Client: The target is Natterin-2, from Thalassophryne nattereri.

Target sequence: STNDETNLHWVKCGGSVPDGAVSIRNTYVSPARTEYVCKCFCQAGYYSTKDSKCHYPYGTKEMATSTNCYILVNRDNFELLEWKDGYAGSVPDNAVSTCKTNKIYVGKGAYGLGKIEPANHCLYYVWDGAETWTKTYQALTMNKDVIEQAMKDVKYQTEGVTVIKGKPEVMRRSTVNNQHCKEVTKTVTLTKDISTDERWDVTNSVTFGVTTTVTAGIPDVSSASLEISMQATMDFAHGASKTETQSYMVTVSVPVPPKQSCTVSMVAQVNKADIPFTATLIRTYRGGKKTQTTTKGVYRTIQVAETHADVEQCTIIGDAKDCPNASSTITTLRPKLKSKKPAKPAGK

Starting minibinder: MIRLRGSPKNIEFELLGNEVRVVIDPDGSARVFRNGVEVDPDSRGPDGIRFFVQVQIEERPRFFVITVTLFAYDRDDRFLDASSRQRRIRI

Structure prediction before any mutation:
């Protein structure tokens, strides 16, 4: 489709007028009527609910058919449509065309909807069975001057989501030594940058290159509970996956026994999930006008499940016998501290 | 005071043949279970091993940082072992 990044689409005629069909009220005719924008064979005209046909000017005549019939639909009225003046075949920027291969545009005059043909310097419309023309008309245009987007009312579909649990990995080790003959408390700080990932992948309607925010809670992938946090407003990366590196720091105070060396390990595990969502997408146009639509996407994340700072078994330093009361204070080997090893999945 | 979102948080240790579970309630208070039995945060078990549990909860702009440290001491209050667990909980 020529409009696959927008909510404006040509929809095949099917016996009823779809929600969001683009229309005008034509009061020049008696009785007054609603005219829906339609096309057949790249020719623009009006669709009548009276006969379920697209009426368009062609070859000096009014044509009416359901063959190759499409109605212009603006889903959720999300695109900002405007009628802009044209004269003698002129077409404003962003005018809505019927087909990419010819230069025929959607227009209206005082007597209703029709087609603008720049090559023939006019708007054609149907009147009394005939193709009629005028040099003064308005073209249907799509305002593309979007300055900001916001996504809100995010609803996650967490049922059936699988959280993928990563393997625990040692991130850092540090060793502290106590050369004294008395217990000494040593402070160990372990710092490691851990890569995480967070994005809202929206599948349609997002305008690239425009400042975009999301107001949402965050599903807890860290604990695998999928409980939703308090909402916050955040910048989101649309159109691209981004990896973020976050600094993790743990400080532990270790009462190190006399003449012993203690090793502290920092271990981390990350979890990953892809969670479908629905949301409201709001555009703001230059001048302050806003439109909105319902959109869908997938929230993709890598979250840190837990970090561990474990004191491994302290070991005797080779000069322990130099203490004045070594036999009374260092009489047994301390048990070695166990490192954290991968546990069975399913945490039973 | 502190308001942690969601269910109480379970922080689990296996140390010196004991299973220790520390439950952090939404108001930030902690309960300690040793081999399934609720105990004081500073207590000695029938094996003679004293466990001392410290809980720190730090509020940051977008999350709480919960740090639980388990210290172990022998019958003479000599240091045996320690383990620490840290989690981040979004506000």
């Amino acid at each position: 489709s020529t409009n696959d990044e927008t909510n404006l689409h040509w929809v095949k005629c099917g016996g009823s007028v779809p929600d969001g069909a683009v229309s005008i009220r034509n009061t020049y005719v008696s009785p007054a009527r609603t005219e829906y924008v339609c096309k057949c064979f790249c020719q623009a005209g009006y669709y009548s609910t009276k006969d379920s046909k697209c009426h368009y000017p062609y070859g000096t005549k009014e044509m009416a058919t359901s063959t190759n019939c499409y109605i212009l639909v603006n889903r959720d009225n999300f695109e900002l449509l405007e009628w802009k003046d044209g004269y003698a075949g002129s077409v404003p920027d962003n005018a809505v065309s019927t087909c990419k291969t010819n230069k025929i545009y959607v227009g209206k005059g005082a007597y209703g909807l029709g087609k603008i043909e720049p090559a023939n310097h006019c708007l054609y419309y149907v009147w009394d069975g005939a193709e009629t023309w005028t040099k003064t008309y308005q073209a249907l245009t799509m305002n593309k001057d979007v300055i900001e987007q916001a996504m809100k009312d995010v609803k996650y579909q967490t049922e059936g989501v699988t959280v993928i649990k990563g393997k625990p990995e040692v991130m850092r080790r540090s060793t502290v030594n106590n050369q004294h003959c008395k217990e000494v408390t040593k402070t160990v700080t372990l710092t490691k940058d851990i890569s995480t990932d967070e994005r809202w992948d929206v599948t349609n309607s997002v305008t690239f290159g425009v400042t975009t925010t999301v107001t949402a809670g965050i599903p807890d992938v860290s604990s695998a509970s999928l409980e939703i946090s308090m909402q916050a407003t955040m910048d989101f990366a649309h159109g691209a996956s981004k990896t973020e590196t976050q600094s993790y720091m743990v400080t532990v105070s270790v009462p190190v026994p006399p003449k012993q060396s203690c090793t502290v390990s920092m271990v981390a595990q990350v979890n990953k999930a892809d969670i479908p969502f629905t949301a409201t997408l709001i555009r703001t146009y230059r001048g302050g006008k806003k439109t909105q639509t319902t959109t869908k996407g997938v929230y993709r994340t890598i979250q840190v499940a837990e970090t561990h700072a474990d004191v491994e078994q302290c070991t005797i330093i080779g000069d322990a016998k130099d203490c004045p009361n070594a036999s009374s204070t260092i009489t047994t080997l301390r048990p070695k501290l166990k490192s954290k090893k991968p546990a069975k999945p399913a945490g039973k | 005071m502190i308001r942690l979102r969601g269910s109480p948080k379970n922080i689990e240790f296996e140390l010196l043949g004991n299973e220790v579970r520390v439950v952090i309630d939404p108001d930030g208070s902690a309960r300690v279970f040793r081999n399934g039995v609720e105990v004081d945060p500073d207590s000695r078990g029938p094996d003679g091993i004293r466990f001392f549990v410290q809980v720190q909860i730090e509020e940051r702009p977008r999350f709480f940082v919960i740090t639980v440290t388990l210290f172990a001491y022998d019958r003479d209050d000599r240091f045996l072992d320690a383990s620490s667990r840290q989690r981040r909980i979004r506000i």

Consultant: All structures and binding effects here are computed rather than measured, and may be mistaken.

Client: The first trial puts tyrosine in place of the binder's Arg50, which has no lasting target contact, and leucine in place of Ile91, whose backbone hydrogen-bonds with the target's Met230. What happens?

Consultant: The modelled interaction gets stronger, making this the template for further substitutions. Tyr50 grazes the target's Lys338, Leu91 brushes its Ser229 and Met230, and the binder shifts, its Phe71 leaving the target's Pro255. These faint contacts don't explain the gain.

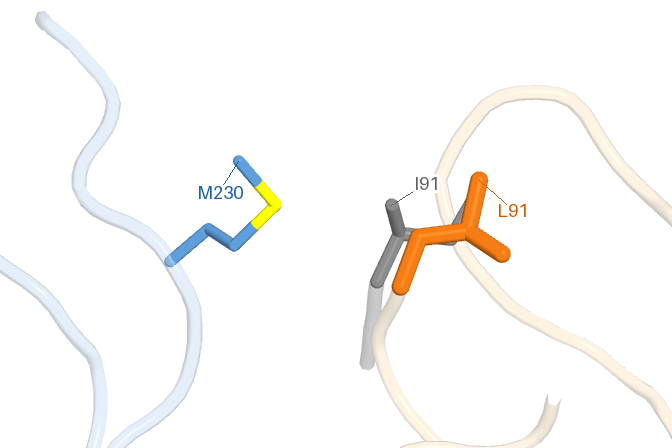
Leucine in place of Ile91 near the target's Met230, with the old side chain gray, the new one orange and target residues blue. These views use one predicted model apiece and draw its polar contacts as dashes; a bond that most other predictions lack is treated as absent in the text.

Client: What about arginine in place of Tyr50, beside the target's Lys338, and isoleucine in place of Arg87, which salt-bridges to the target's Glu306?

Consultant: That scores far below the template, with no reliable placement of the binder. Isoleucine cannot pair with glutamate's charge, a plausible cause, though neither substitution is tested alone.

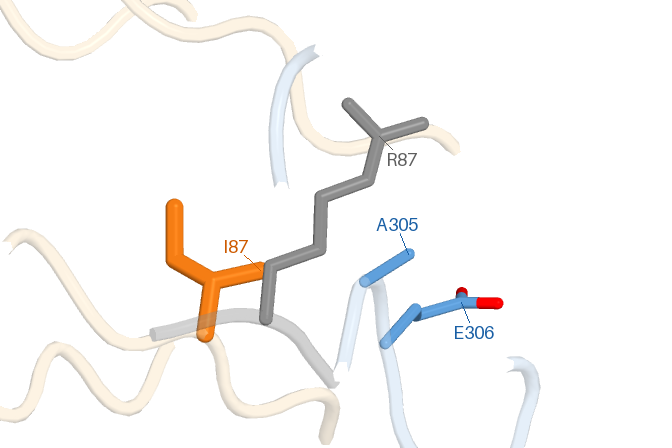
Isoleucine in place of Arg87, with the target's Ala305 and Glu306.

Client: And arginine in place of Tyr50 again, with methionine in place of Asp81, which grazes the target's Val311?

Consultant: This pair comes out ahead in the prediction and becomes the template. Arg50 skims the target's Pro345, Met81 lightly meets its Val311, Glu312 and Gln313, and the binder's Phe71 returns to Pro255. That restored nonpolar contact may help, but the credit can't be divided.

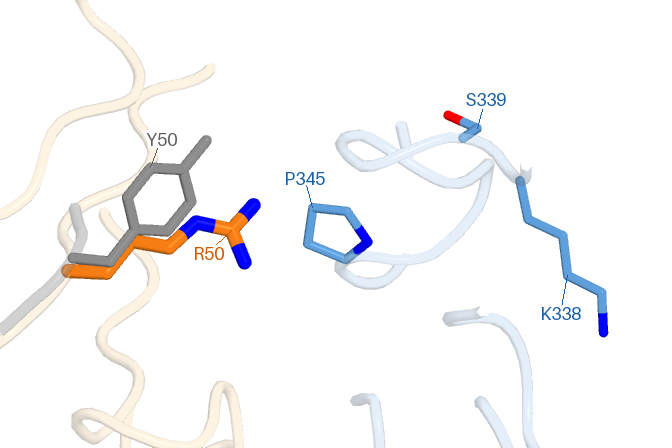
Arginine in place of Tyr50, with the target's Lys338, Ser339 and Pro345.

Client: Next is methionine in place of Arg50, near the target's Pro345, and arginine in place of Ser83, which hydrogen-bonds to the target's Asp310.

Consultant: It ranks about level, so the template stays. Met50 rests against the target's Arg334, Arg83 salt-bridges to Asp310, and the binder's Leu91 gains a backbone bond with Met230. At 83, one polar partner may simply replace another.

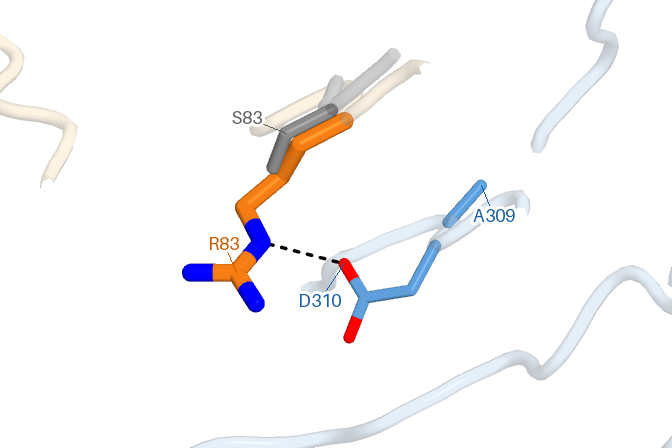
Arginine in place of Ser83, with the target's Ala309 and Asp310.

Client: How does valine fare in place of Ala82, which touches the target's Val311 and shares a backbone hydrogen bond with it?

Consultant: It brings a predicted gain and is carried forward. Val82 keeps both contacts and also reaches the target's Val252. Valine suits a strand, and its extra carbons probably cover this nonpolar patch better.

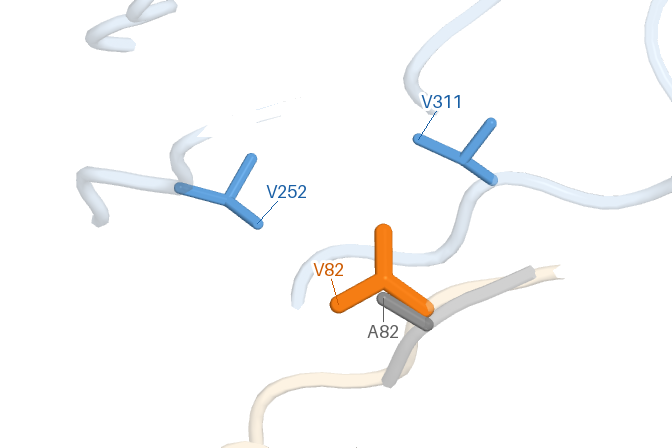
Valine in place of Ala82, with the target's Val252 and Val311.

Client: Suppose threonine goes in place of Ser29, which has no stable target contact, and lysine in place of Leu91, which brushes the target's Ser229 and Met230?

Consultant: The prediction is essentially unchanged, and neither is kept. Thr29 stays clear of the target, while Lys91 makes a backbone bond with Met230, something several side chains here allow.

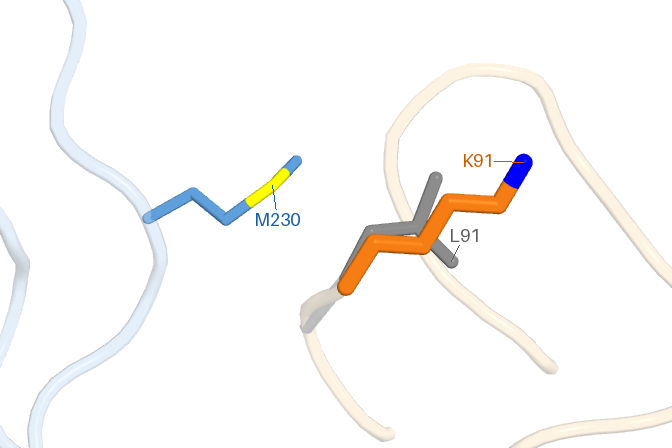
Lysine in place of Leu91, with the target's Met230.

Client: What of phenylalanine in place of Leu80, which only skims the target's Gln313?

Consultant: The modelled interaction gets much weaker. Phe80 lies against the target's Thr332 and Arg334, the binder shifts, and its Phe79 loses the target's Val311. The bulkier ring may draw its neighbour out of position.

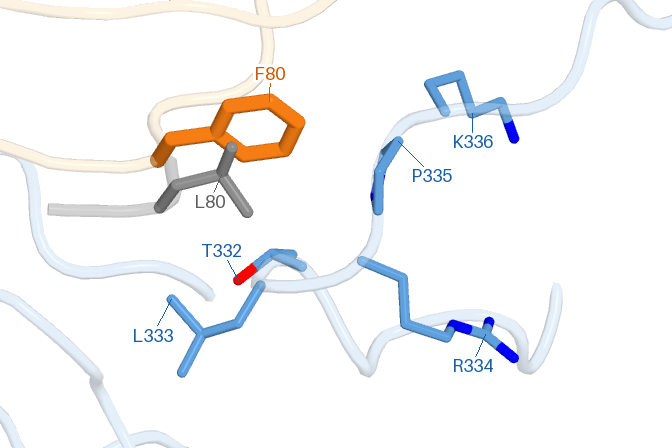
Phenylalanine in place of Leu80, with the target's Thr332 through Lys336.

Client: Then take lysine in place of Leu80, with tyrosine in place of Phe79, which sits against the target's Val254, Pro255, Pro257, Val311 and Cys314.

Consultant: The predicted loss is large, and the binder's position becomes uncertain. A hydroxyl may suit that nonpolar patch poorly, but position 80 is sensitive on its own, so either could be responsible.

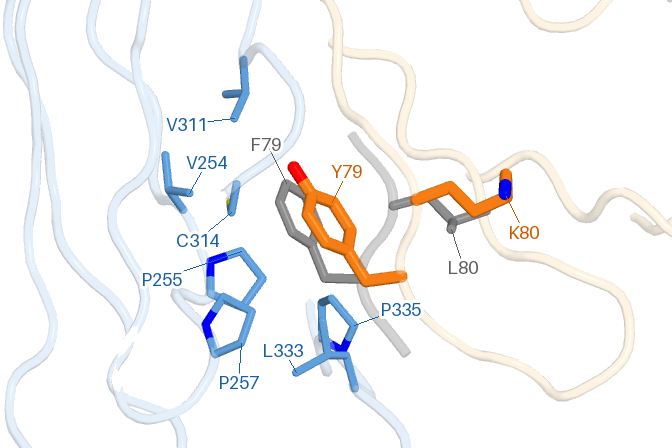
Tyrosine in place of Phe79 and lysine in place of Leu80, with target residues including Val254, Pro255, Pro257 and Val311.

Client: Another trial has glutamate in place of Gln86, which hydrogen-bonds to the backbones of the target's Met249 and Thr307.

Consultant: It ranks lower. The backbone pairing with Thr307 survives, but the Met249 bond goes, probably because glutamate lacks glutamine's hydrogen-donating amide. As the binder moves, its Arg88 loses a bond to the target's Ser247, and its Arg50 nears the target's similarly charged Arg334.

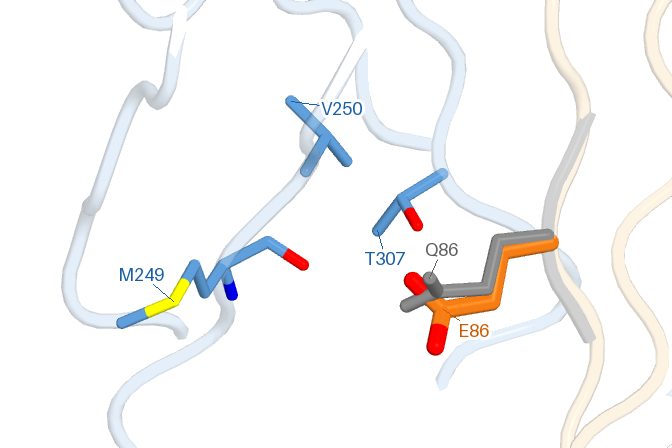
Glutamate in place of Gln86, with the target's Met249, Val250 and Thr307.

Client: Consider tyrosine in place of Arg5, which touches the target's Ser229, and histidine in place of Arg88, which lies along the target's Tyr248 and hydrogen-bonds to its Gln246 and Ser247 backbone.

Consultant: Together they come out behind in the prediction. Tyr5 adds contact with the target's Met230, while His88 keeps Tyr248 but loses both hydrogen bonds. Histidine may be too short, though its effect isn't isolated.

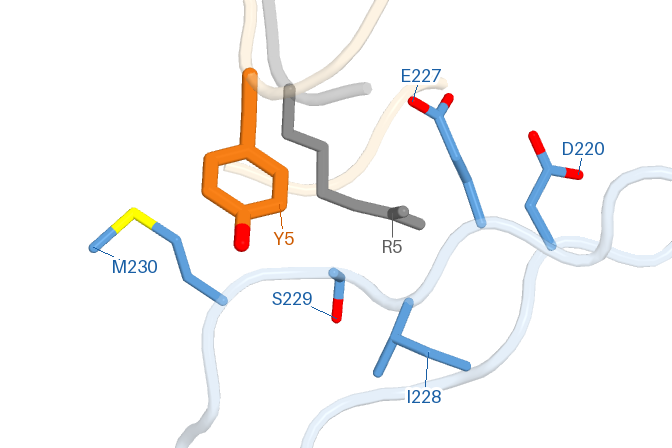
Tyrosine in place of Arg5, with the target's Asp220 and Glu227 through Met230.

Client: What about leucine in place of Phe79, on the target's valine and proline patch, and valine in place of Met81, which contacts the target's Glu312?

Consultant: The pair ranks far lower, with no dependable binding arrangement. Leucine may cover the patch less fully than a ring, but Val81 could also contribute.

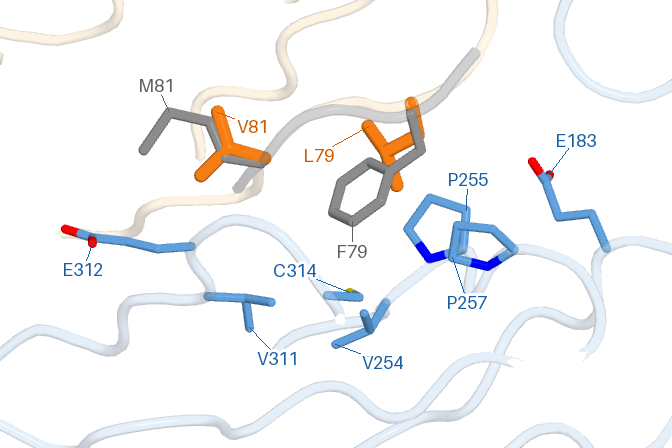
Leucine in place of Phe79 and valine in place of Met81, overlaid on the template's pose, with target residues including Val254, Pro255 and Glu312.

Client: And tryptophan in place of Pro41, which has no persistent target contact, plus glutamate in place of Val82, which meets the target's Val252 and Val311?

Consultant: The modelled interaction weakens sharply, and no placement is trustworthy. A charge between valines is likely costly, although losing proline might also disturb the binder's own loop.

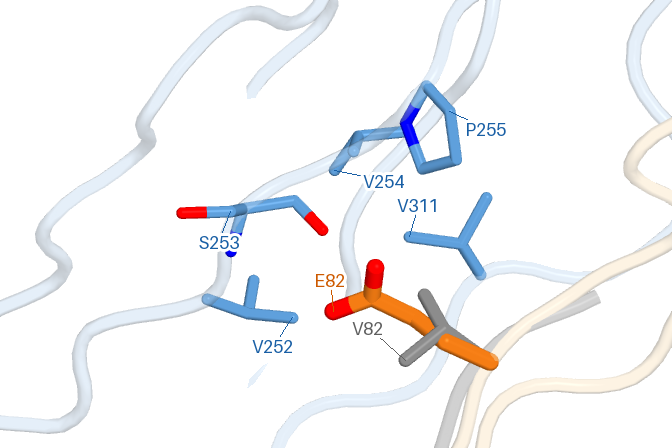
Glutamate in place of Val82, overlaid on the template's pose, with the target's Val252 through Pro255 and Val311.

Client: How about aspartate in place of Ile11, which grazes the target's Glu306, and histidine in place of Leu80, beside the target's Gln313?

Consultant: They score far below the template, leaving the binding geometry unresolved. Such slight original contacts explain little. Asp11 might repel Glu306, or either substitution might unsettle the binder's fold.

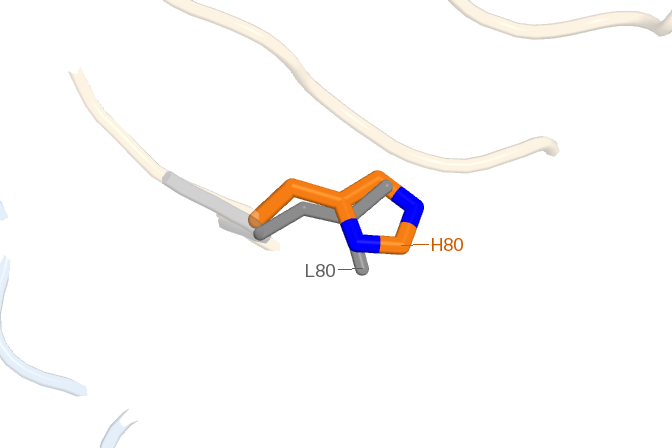
Histidine in place of Leu80, overlaid on the template's pose, with no target residue near enough to draw.

Client: Now aspartate in place of Met81, against the target's Glu312, and valine in place of Ser84, which pairs backbones with the target's Ala309.

Consultant: This ranks higher and becomes the template. Asp81 meets the target's Lys336. Val84 keeps the backbone bond and nestles against the target's Val250, Val252 and Ala309, while the binder's Phe79 and Val82 slip off Val311. Added nonpolar packing plausibly helps, but so might an acid near lysine.

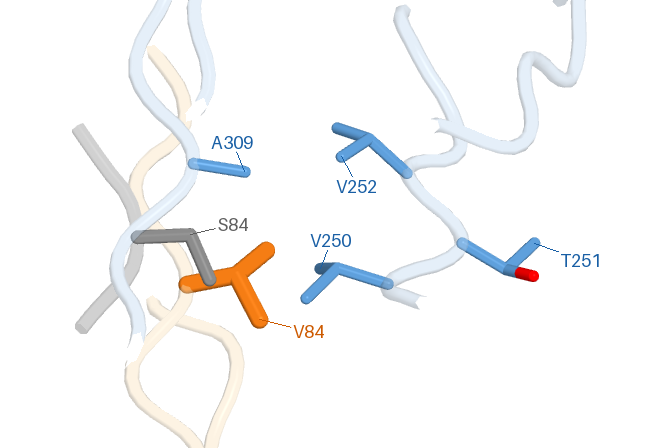
Valine in place of Ser84, with the target's Val250, Thr251, Val252 and Ala309.

Client: What follows from phenylalanine in place of Val82, against the target's Val252, and aspartate in place of Gln86, bonded to the target's Met249 and Thr307?

Consultant: A large predicted loss, with no convincing docked position. The ring may be too big, and aspartate, like glutamate, cannot donate the Met249 bond. Their shares are unknown.

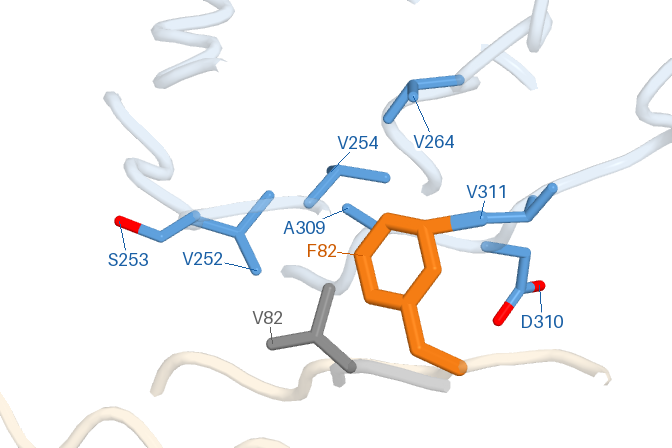
Phenylalanine in place of Val82, with target residues including Val252, Val254 and Val311.

Client: Take methionine in place of Arg78, which brushes the target's Ile330, and aspartate in place of Arg85, which touches the target's His308 and salt-bridges to its Glu306 and Asp310.

Consultant: That comes out far behind in the prediction, and the binder finds no definite position. Reversing a charge between two acids probably turns attraction into repulsion, though Met78 isn't cleared.

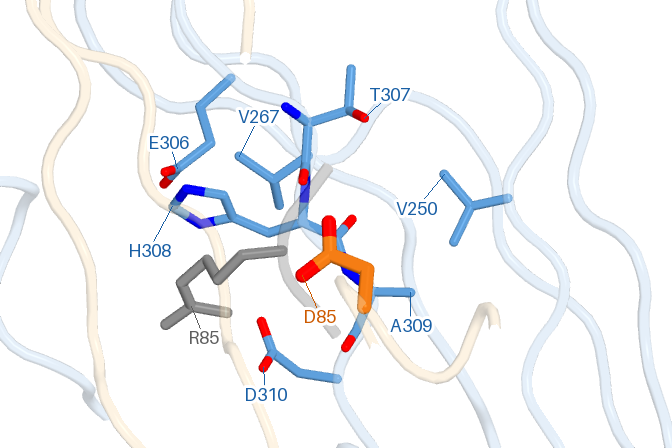
Aspartate in place of Arg85, overlaid on the template's pose, with target residues including Glu306, His308 and Asp310.

Client: Which design is best overall?

Consultant: The template carrying Val82, Val84 and Leu91, with Arg50 and Asp81 back as they began. It ranks far above the start, with a confidently predicted interface.

Final sequence: MIRLRGSPKNIEFELLGNEVRVVIDPDGSARVFRNGVEVDPDSRGPDGIRFFVQVQIEERPRFFVITVTLFAYDRDDRFLDVSVRQRRIRL

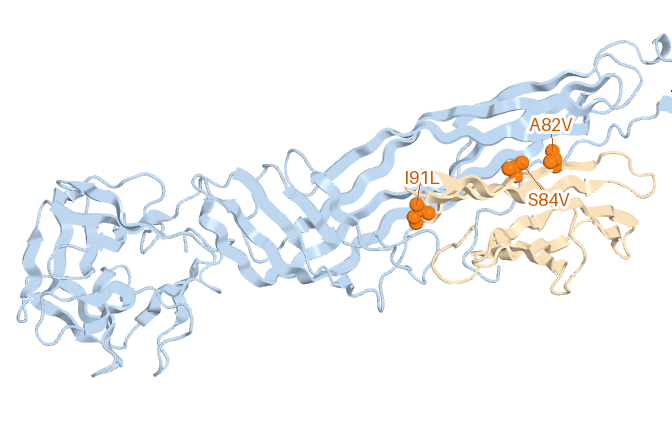
The final complex, with the target pale blue, the binder pale orange and side chains differing from the start as orange spheres.

Client: So what does this target want?

Consultant: The predictions favor a binder strand pairing with the target's strand around Thr307 and Ala309. On one face they favor compact nonpolar side chains, Val82 and Val84, against the target's Val250 and Val252, with Phe71 and Phe79 nearby on its Pro255 patch. On the other, the binder's Arg85 and Arg87 complement the target's Glu306 and Asp310, while 83 appears to accept serine or arginine.

The binder's Gln86 and Arg88 supply hydrogen bonds to the target's backbone, and its Ser7 and Lys9 engage the target's Glu227. Positions 50 and 91 look tolerant.

The clearest things to avoid are phenylalanine at 80 and glutamate at 86. Paired substitutions also caution against charge or bulk at 82, replacing Phe79, and giving up the arginines at 85, 87 or 88.